The target is the RNA polymerase sigma-24 subunit (ECF subfamily) from Actinomycetes.

Target sequence, possibly a single domain: MKVPAFPPDGSGFDAFVRQSAAGLLRLGNILTLDRAAAEDLAQETLIRVGLAWPRLRADGNPVGYAQRTMTNLFLNQRRRRRPVPIGTIPEIAREDTALAAVDSTATVRRILASLPPKQRAVIALRYVADLSDDEIGRLLDCAPATVRSQLSRGLSRLRATLTTEG

Starting nanobody binder, numbered sequentially along the chain: QVQLVESGGGSVQPGESLRLSCQASGRSISGFRMAWYRQAPGKQRELVARITWADIIKYGDSAWGRFTISRDNTRNTVYLQMTSLNVEDTAVYYCNGRQRPGPFSDDVEDYWGRGTQVTVSS

Backbone model:
């Protein structure tokens, strides 16, 4: 009988959820730009992680699996539903947390809404999840050069708009 | 300018727990990716755990299931809770902070603490 890779009391799905739910919600919010959609996406993601938990616990990277799952759900959901509409985001008077800061930047959210979904996903994975070009490429099943091209296009639009609006 | 100071290291027996703290000063860490690295004598520095500005966590292979990273932006502090320690966990543990890259620049500065020694011996 093999010794587990981590202690049984520290290997539970409940502990993973407590540690990861906030980050998954923040990733979902950047992907969908809709708080309710992000909550639904995070919940569906965690359900799928839970179903895969025996395998992930033994051999896996549950954080990476969750990120891949959420991003694929987002991109597949787009094919069955219309993209999230571009909308005006109310100005936020103050910042309270890192999550609030990400959600409160109306200009950044408007620019993200204008990007093609794959470009938005690549930007979210790079700058929110801190994944490399290779990791994003494996997640999206595309070459790292394609990741760099998508980043370059999305960043160019961000730079142009942020420079103009200040 | 960000200064990182680790604390909580020490000597323990196998199976015991330690909690490391990293106090930041100079700037708020709310916009930073924070991480713990470790380096044993004669070995390369390796990632133990990281947490992004969006609270997305990654653990190194040696830490998965035993260690927990967390951050408290109001106290400007990052923690590493270590459980079920064994001799192979003996190392200097370093706190690292890196500012979130912006759309205008990929040139971001890493900040490192001086390290805190963790020794696990029978």
């Amino acid at each position: 009988m093999k010794v587990p890779a981590f202690p049984p009391d520290g290997s539970g799905f409940d502990a993973f959820v407590r540690q990861s739910a906030a980050g998954l919600l923040r990733l979902g919010n950047i992907l969908t730009l809709d708080r309710a959609a992000a909550e639904d996406l995070a919940q569906e993601t965690l359900i799928r992680v839970g179903l895969a938990w025996p395998r992930l616990r033994a051999d896996g990277n549950p954080v990476g699996y969750a990120q891949r799952t959420m991003t694929n759900l987002f991109l597949n959901q787009r094919r069955r539903r219309r993209p999230v509409p571009i909308g005006t985001i109310p100005e936020i008077a103050r910042e309270d947390t890192a999550l609030a800061a990400v959600d409160s930047t109306a200009t950044v959210r408007r620019i993200l809404a204008s990007l093609p979904p794959k470009q938005r996903a690549v930007i979210a994975l790079r700058y929110v999840a801190d994944l490399s070009d290779d990791e994003i490429g494996r997640l999206l099943d595309c070459a790292p050069a394609t990741v760099r091209s998508q980043l370059s296009r999305g960043l160019s639009r961000l730079r142009a708009t942020l420079t103009t609006e200040g | 300018q960000v200064q990182l100071v680790e604390s909580g290291g020490g000597s323990v027996q196998p199976g015991e727990s330690l909690r490391l703290s990293c106090q930041a000063s100079g700037r708020s860490i709310s916009g930073f990716r924070m991480a713990w690295y470790r380096q044993a004598p004669g070995k390369q520095r390796e990632l133990v755990a990281r947490i992004t500005w969006a609270d997305i966590i990654k653990y190194g292979d040696s830490a998965w299931g035993r260690f927990t990273i967390s951050r408290d932006n109001t106290r400007n502090t990052v923690y590493l809770q270590m459980t079920s320690l064994n001799v192979e966990d003996t190392a200097v543990y370093y706190c690292n902070g890196r500012q979130r890259p912006g759309p205008f620049s990929d040139d971001v500065e890493d900040y490192w603490g001086r390290g805190t020694q963790v020794t696990v011996s029978s």

All structures here are computer models, and the effects on binding are estimates that no experiment has checked.

## Mutant 1: I56F

Q: Compared with the starting design, does I56F improve predicted binding?

A: No, predicted binding declines. In the binder's CDR2, I56 rests against target G23, V128 and A129. Phenylalanine keeps the position hydrophobic and adds a ring, but the mutant has no reliable pose, so its contacts cannot explain the decline. The starting sequence remains the working design.

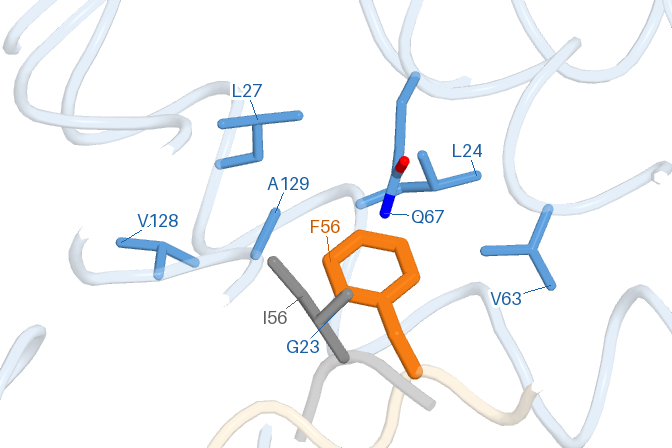
I56F near target G23, V128 and A129, with the old side chain gray, the new one orange and target residues blue. Only one of the repeated predictions is pictured each time, with dashes for its possible hydrogen bonds; the text goes by what most predictions agree on, which may be fewer bonds.

## Mutant 2: A54Q+D55Q

Q: After A54Q+D55Q, is the binder expected to attach better than before?

A: No, it is expected to attach less well. Both CDR2 residues lie against target R26, and D55 forms a salt bridge with it. Neutral glutamine cannot keep that charge pairing, which may matter, but the placement is uncertain and the two mutations cannot be judged separately. Neither is kept.

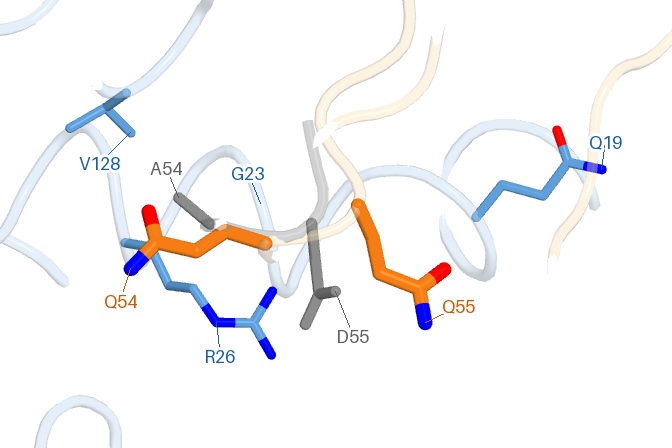
A54Q+D55Q with target Q19, G23, R26 and V128.

## Mutant 3: F104R

Q: Does the F104R mutant hold onto the target as well as the working design in the model?

A: No, its modeled hold is weaker. F104, in CDR3, sits against target R159 and L162. No dependable pose emerges for the mutant, but trading a hydrophobic ring for a positive charge beside a leucine and another arginine is plausibly a poor match. F104 stays.

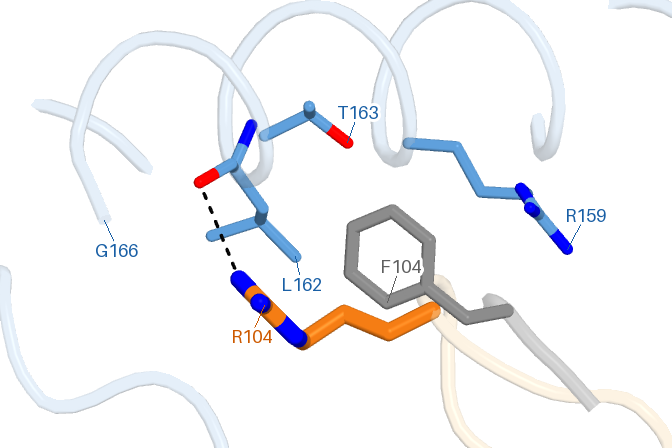
F104R beside target R159 and L162.

## Mutant 4: T52N+I56F

Q: How would T52N+I56F change the binder's engagement with the target?

A: It strengthens predicted engagement. In CDR2, N52 keeps the hydrogen bond that T52 makes to the target's V128 backbone. F56 retains G23 and A129, gives up V128 and reaches L24, V63 and Q67 on the target's helices. Binder W53 shifts from V128 to target D130, while binder R50 loses its packing and salt bridge with D130.

Since I56F alone fares worse, the ring's value may depend on asparagine at 52, though T52N is not tested alone. Both mutations enter the working design.

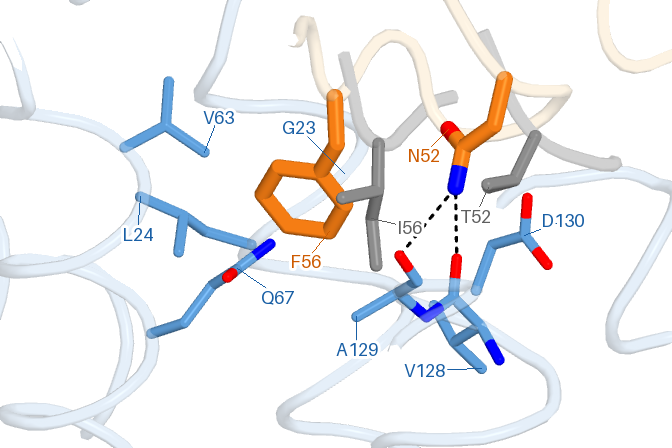
T52N+I56F among target G23, L24, V63, Q67, V128, A129 and D130.

## Mutant 5: F56Y+R100K

Q: What impact does F56Y+R100K have on the bound state?

A: The computed bound state is greatly destabilized, and no trustworthy pose is found. Tyrosine adds a hydroxyl where F56 meets a largely nonpolar patch of the target, and burying it could be costly. Lysine also replaces R100, a CDR3 residue touching target A98, so the blame cannot be assigned. Both are discarded.

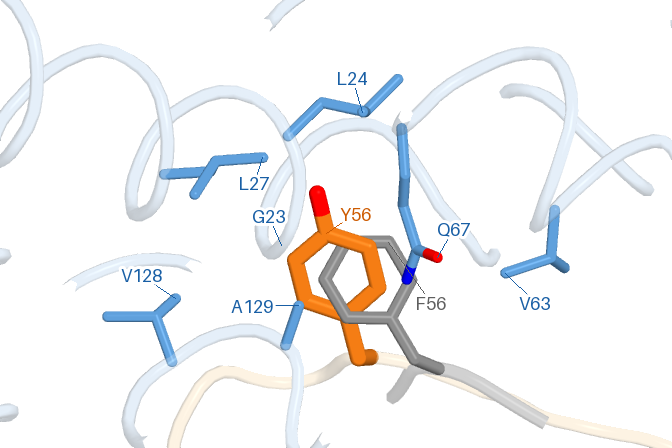
F56Y with target G23, L24, L27, V63, Q67, V128 and A129.

## Mutant 6: F56V

Q: Does F56V improve predicted binding over the working design?

A: No, predicted binding falls. The model cannot place this mutant with confidence. Valine is hydrophobic but probably too short to span the target surface that F56 covers, from G23 and A129 to L24, V63 and Q67. F56 is retained.

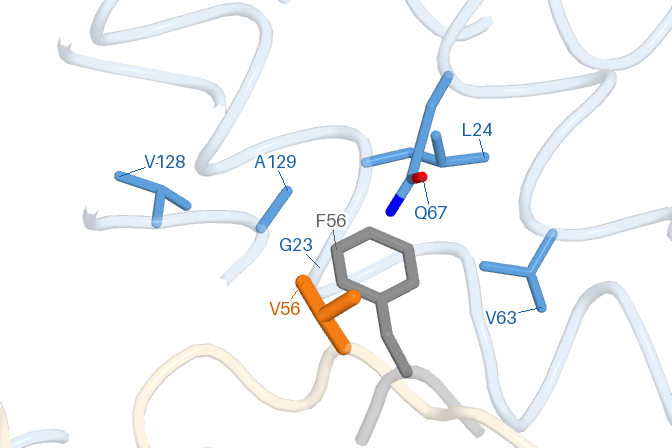
F56V with target G23, L24, V63, Q67, V128 and A129.

## Mutant 7: A54T+D55Y

Q: With A54T+D55Y, is the binder expected to attach better?

A: No, about as before in the model. In the working design, A54 touches target V128, and D55 now only grazes Q19 and R26. T54 keeps V128, adds packing against R26 and hydrogen bonds to the backbones of G23 and V128, while Y55 just brushes Q19. The extra contacts bring no net predicted gain, and the working design is unchanged.

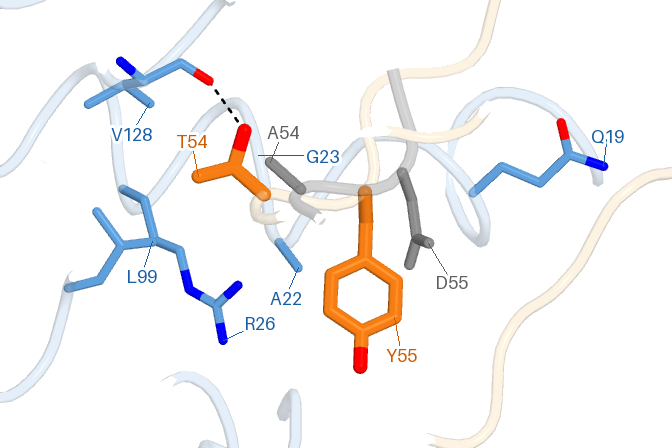
A54T+D55Y near target Q19, G23, R26 and V128.

## Mutant 8: F56N+R100F

Q: Is the F56N+R100F mutant predicted to hold on as well as the working design?

A: No, it is predicted to hold on less well. The pose shifts, and N56 hydrogen bonds to the target backbone at G23 and V128 but loses the ring's contacts with L24, V63 and Q67. F100 meets target T97 and Y127 instead of A98. Binder R50 regains its salt bridge to target D130, and binder G31 bonds to target D96.

The new polar contacts may not repay the lost hydrophobic packing, although either mutation could be responsible. Neither is carried forward.

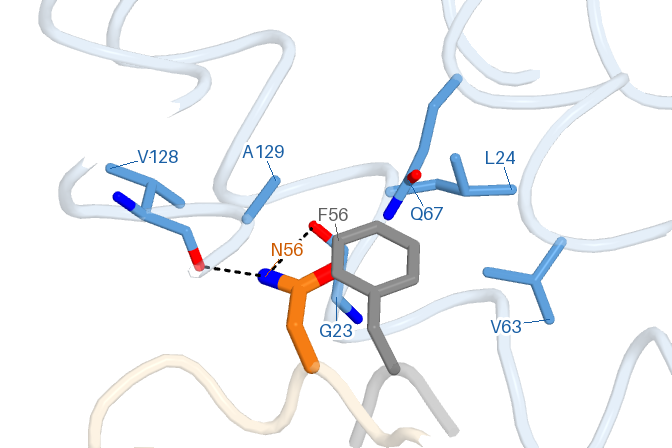
F56N with target G23, L24, V63, Q67, V128 and A129.

## Mutant 9: D55P

Q: How would D55P alter engagement with the target?

A: It greatly strengthens predicted engagement. D55 makes only glancing contact with target Q19 and R26, whereas P55 settles against A22 on a target helix. That one contact seems small for so large an effect. Proline also restricts the backbone, so it may hold CDR2 in a shape suited to the site while removing a charge that has no firm partner. D55P joins the working design.

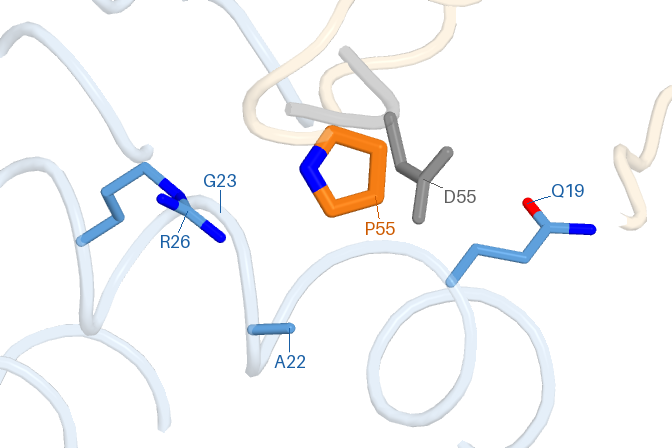
D55P beside target Q19, A22, G23 and R26.

## Mutant 10: I57L+P101R

Q: How does I57L+P101R affect the bound state?

A: The modeled bound state is stabilized. In CDR2, I57 leans on target Q19, while L57 only skims Q19 and V63. In CDR3, P101 touches target Y127, while R101 finds no lasting partner. The pose shifts: binder N52 gains a hydrogen bond to target D130, binder K58 gains a salt bridge to target E135, and binder W53 moves from D130 back to V128. Binder W53 and P103 lose their hydrogen bonds to target Y127 and R159, respectively.

The benefit therefore seems to come from reseating the binder, and neither mutation can be credited alone. Both enter the working design.

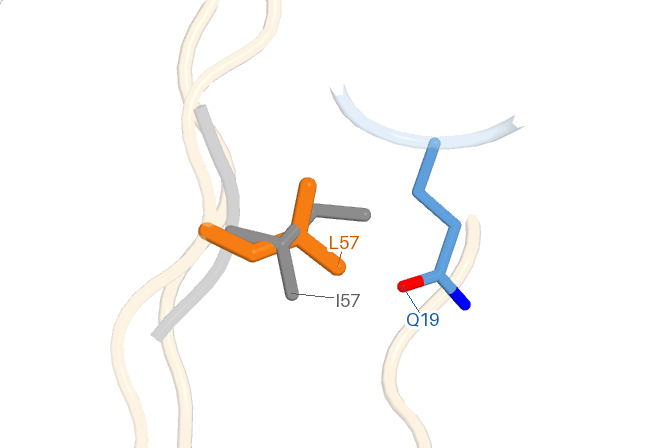
I57L next to target Q19.

## Mutant 11: S28T

Q: Relative to the working design, does S28T improve predicted binding?

A: No, predicted binding is on a par. Neither serine nor threonine at this CDR1 position makes a persistent contact with the target. The binder's framework residue W64 loses touch with target F6, at no evident cost. S28 stays.

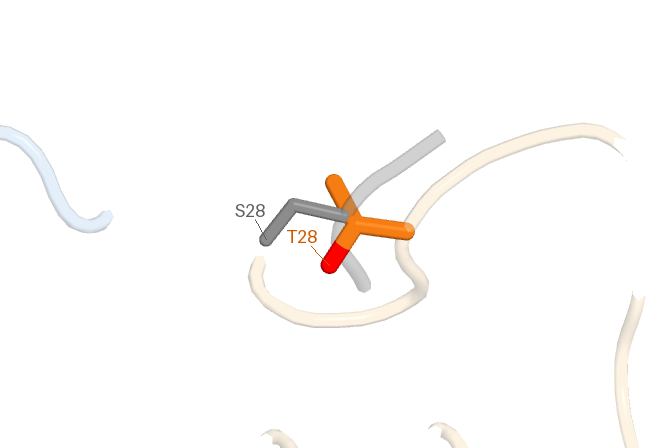
S28T, with no target residue close enough to be drawn.

## Mutant 12: R50S+F56P

Q: After R50S+F56P, does the modeled binder attach better?

A: No, it attaches far less well in the model. In CDR2, R50 hydrogen bonds to the target's D130 backbone, while S50 has no stable contact. F56 by now nestles among target G23, L24, L27, V63, Q67, V128 and A129, whereas P56 hardly reaches Q19 and V63. The pose shifts, and binder W53 and A54 lose their backbone hydrogen bonds to target R26.

Together, the shorter side chains appear to unseat CDR2. Both mutations are dropped.

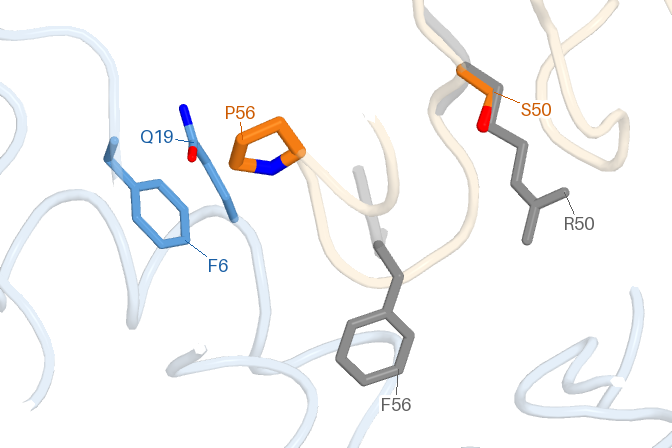
R50S+F56P with target F6 and Q19, the old binder laid onto the new pose.

## Mutant 13: R50M+K58D

Q: Is R50M+K58D expected to keep the working design's hold on the target?

A: No, the expected hold is much weaker, and the pose is unresolved. Methionine cannot replace the hydrogen bond from the R50 side chain to the target's D130 backbone. K58D turns the CDR2 partner of target E135 negative, so a salt bridge may give way to repulsion. Either could hurt, and neither is kept.

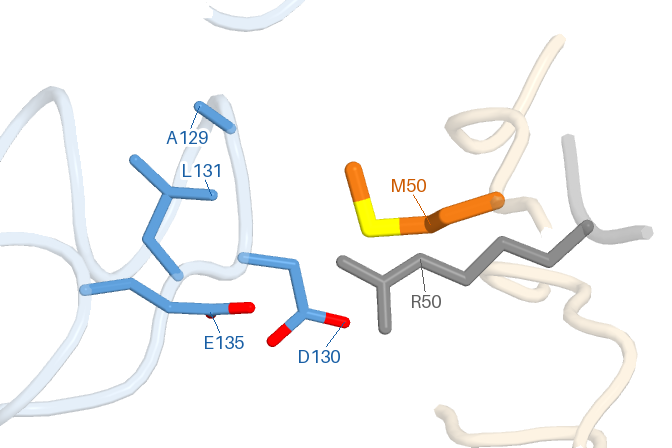
R50M near target A129, D130, L131 and E135.

## Mutant 14: A54R+R100K

Q: What would A54R+R100K do to engagement with the target?

A: It sharply weakens predicted engagement, leaving no credible pose. The A54 backbone bonds to target R26, so arginine here could bring crowding and a like charge. R100, although close to positive target R126, now lies against Y127 and forms a salt bridge with D130. Lysine keeps the charge but may not reproduce that geometry. The causes cannot be separated, and both mutations are set aside.

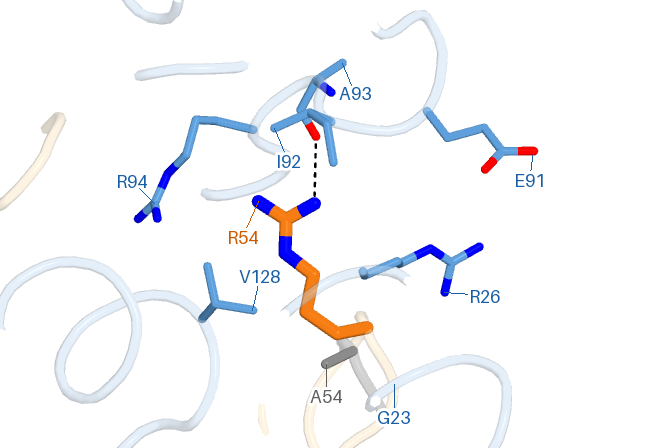
A54R with target G23, R26, R94 and V128.

## Mutant 15: D106N

Q: How would you characterize the impact of D106N on the bound state?

A: The computed bound state is destabilized. D106, in CDR3, forms salt bridges with target R126 and R159 and a hydrogen bond with Y127. N106 merely grazes Y127, and binder R100 also loses its salt bridge to target D130. Asparagine is similar in size but neutral, which suggests that the negative charge is what counts. D106 stays.

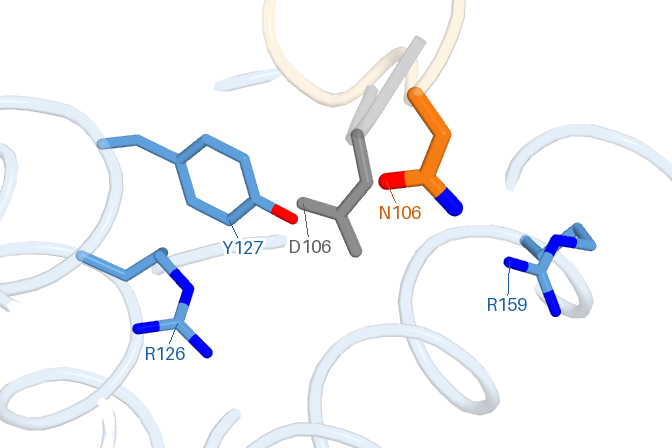
D106N with target R126, Y127 and R159.

## Mutant 16: F104I

Q: Does F104I give better predicted binding than the working design?

A: No, predicted binding drops. F104 fills a hydrophobic pocket lined by target V102, V108, I123, Y127, L155, L158 and L162. I104 keeps much of this packing and the backbone hydrogen bond to R159, but loses V102, V108 and I123. The salt bridges from binder R100 to target D130 and binder D106 to target R126 also disappear. Isoleucine probably reaches too little of the pocket to anchor CDR3 as well. F104 is retained.

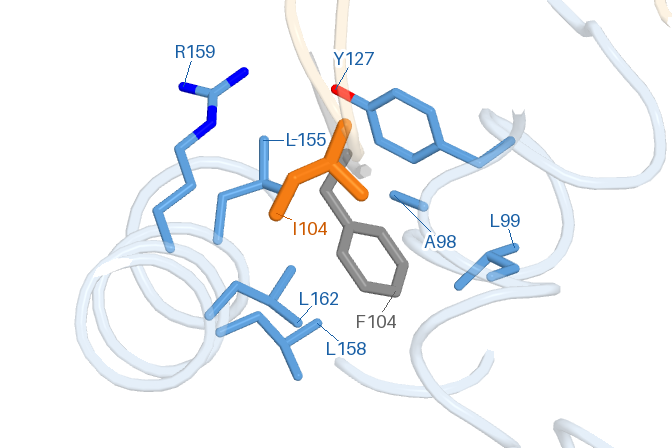
F104I among target Y127, L155, L158, R159 and L162.

## What this target wants

The best design overall is mutant 10, which carries T52N+D55P+I56F+I57L+P101R. It has a confidently modeled interface and is predicted to bind far better than the starting nanobody.

Final sequence: QVQLVESGGGSVQPGESLRLSCQASGRSISGFRMAWYRQAPGKQRELVARINWAPFLKYGDSAWGRFTISRDNTRNTVYLQMTSLNVEDTAVYYCNGRQRRGPFSDDVEDYWGRGTQVTVSS

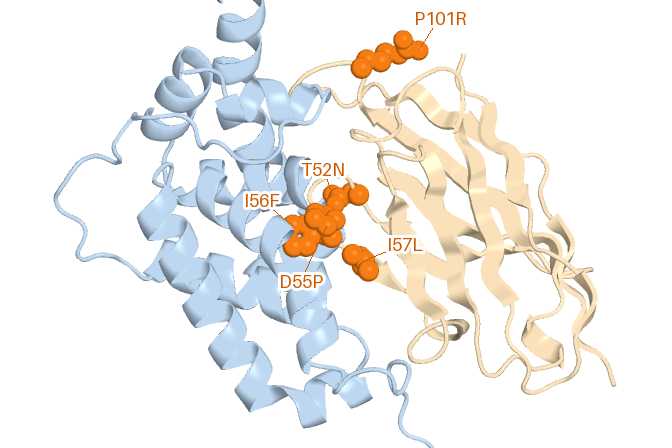
The whole final complex, with the target pale blue, the binder pale orange and the side chains that differ from the start as orange spheres.

The predictions favor two phenylalanine anchors on the binder. F56 covers the helical patch around target G23, L24, V63 and A129, and pays off only in designs that also have N52, which hydrogen bonds to target V128 and D130. F104 fills the pocket around target I123, Y127, L155 and L162. Proline at binder position 55, against target A22, gives the clearest gain from a single mutation.

Around these anchors, the models favor a negative charge at binder 106, facing target R126 and R159. They also support keeping binder R50 and R100 near target D130 and binder K58 near target E135, though these are only changed alongside other residues. Binder W53 and A54 bond to target R26 through their backbones, and framework W64 rests against target P62. L57 and R101 appear to help indirectly, as a pair.

The predictions argue against smaller side chains at either anchor, a positive charge at 104 and loss of the charge at 106. With less certainty, they also disfavor polar residues at 56, an acid at 58 and long side chains at 54.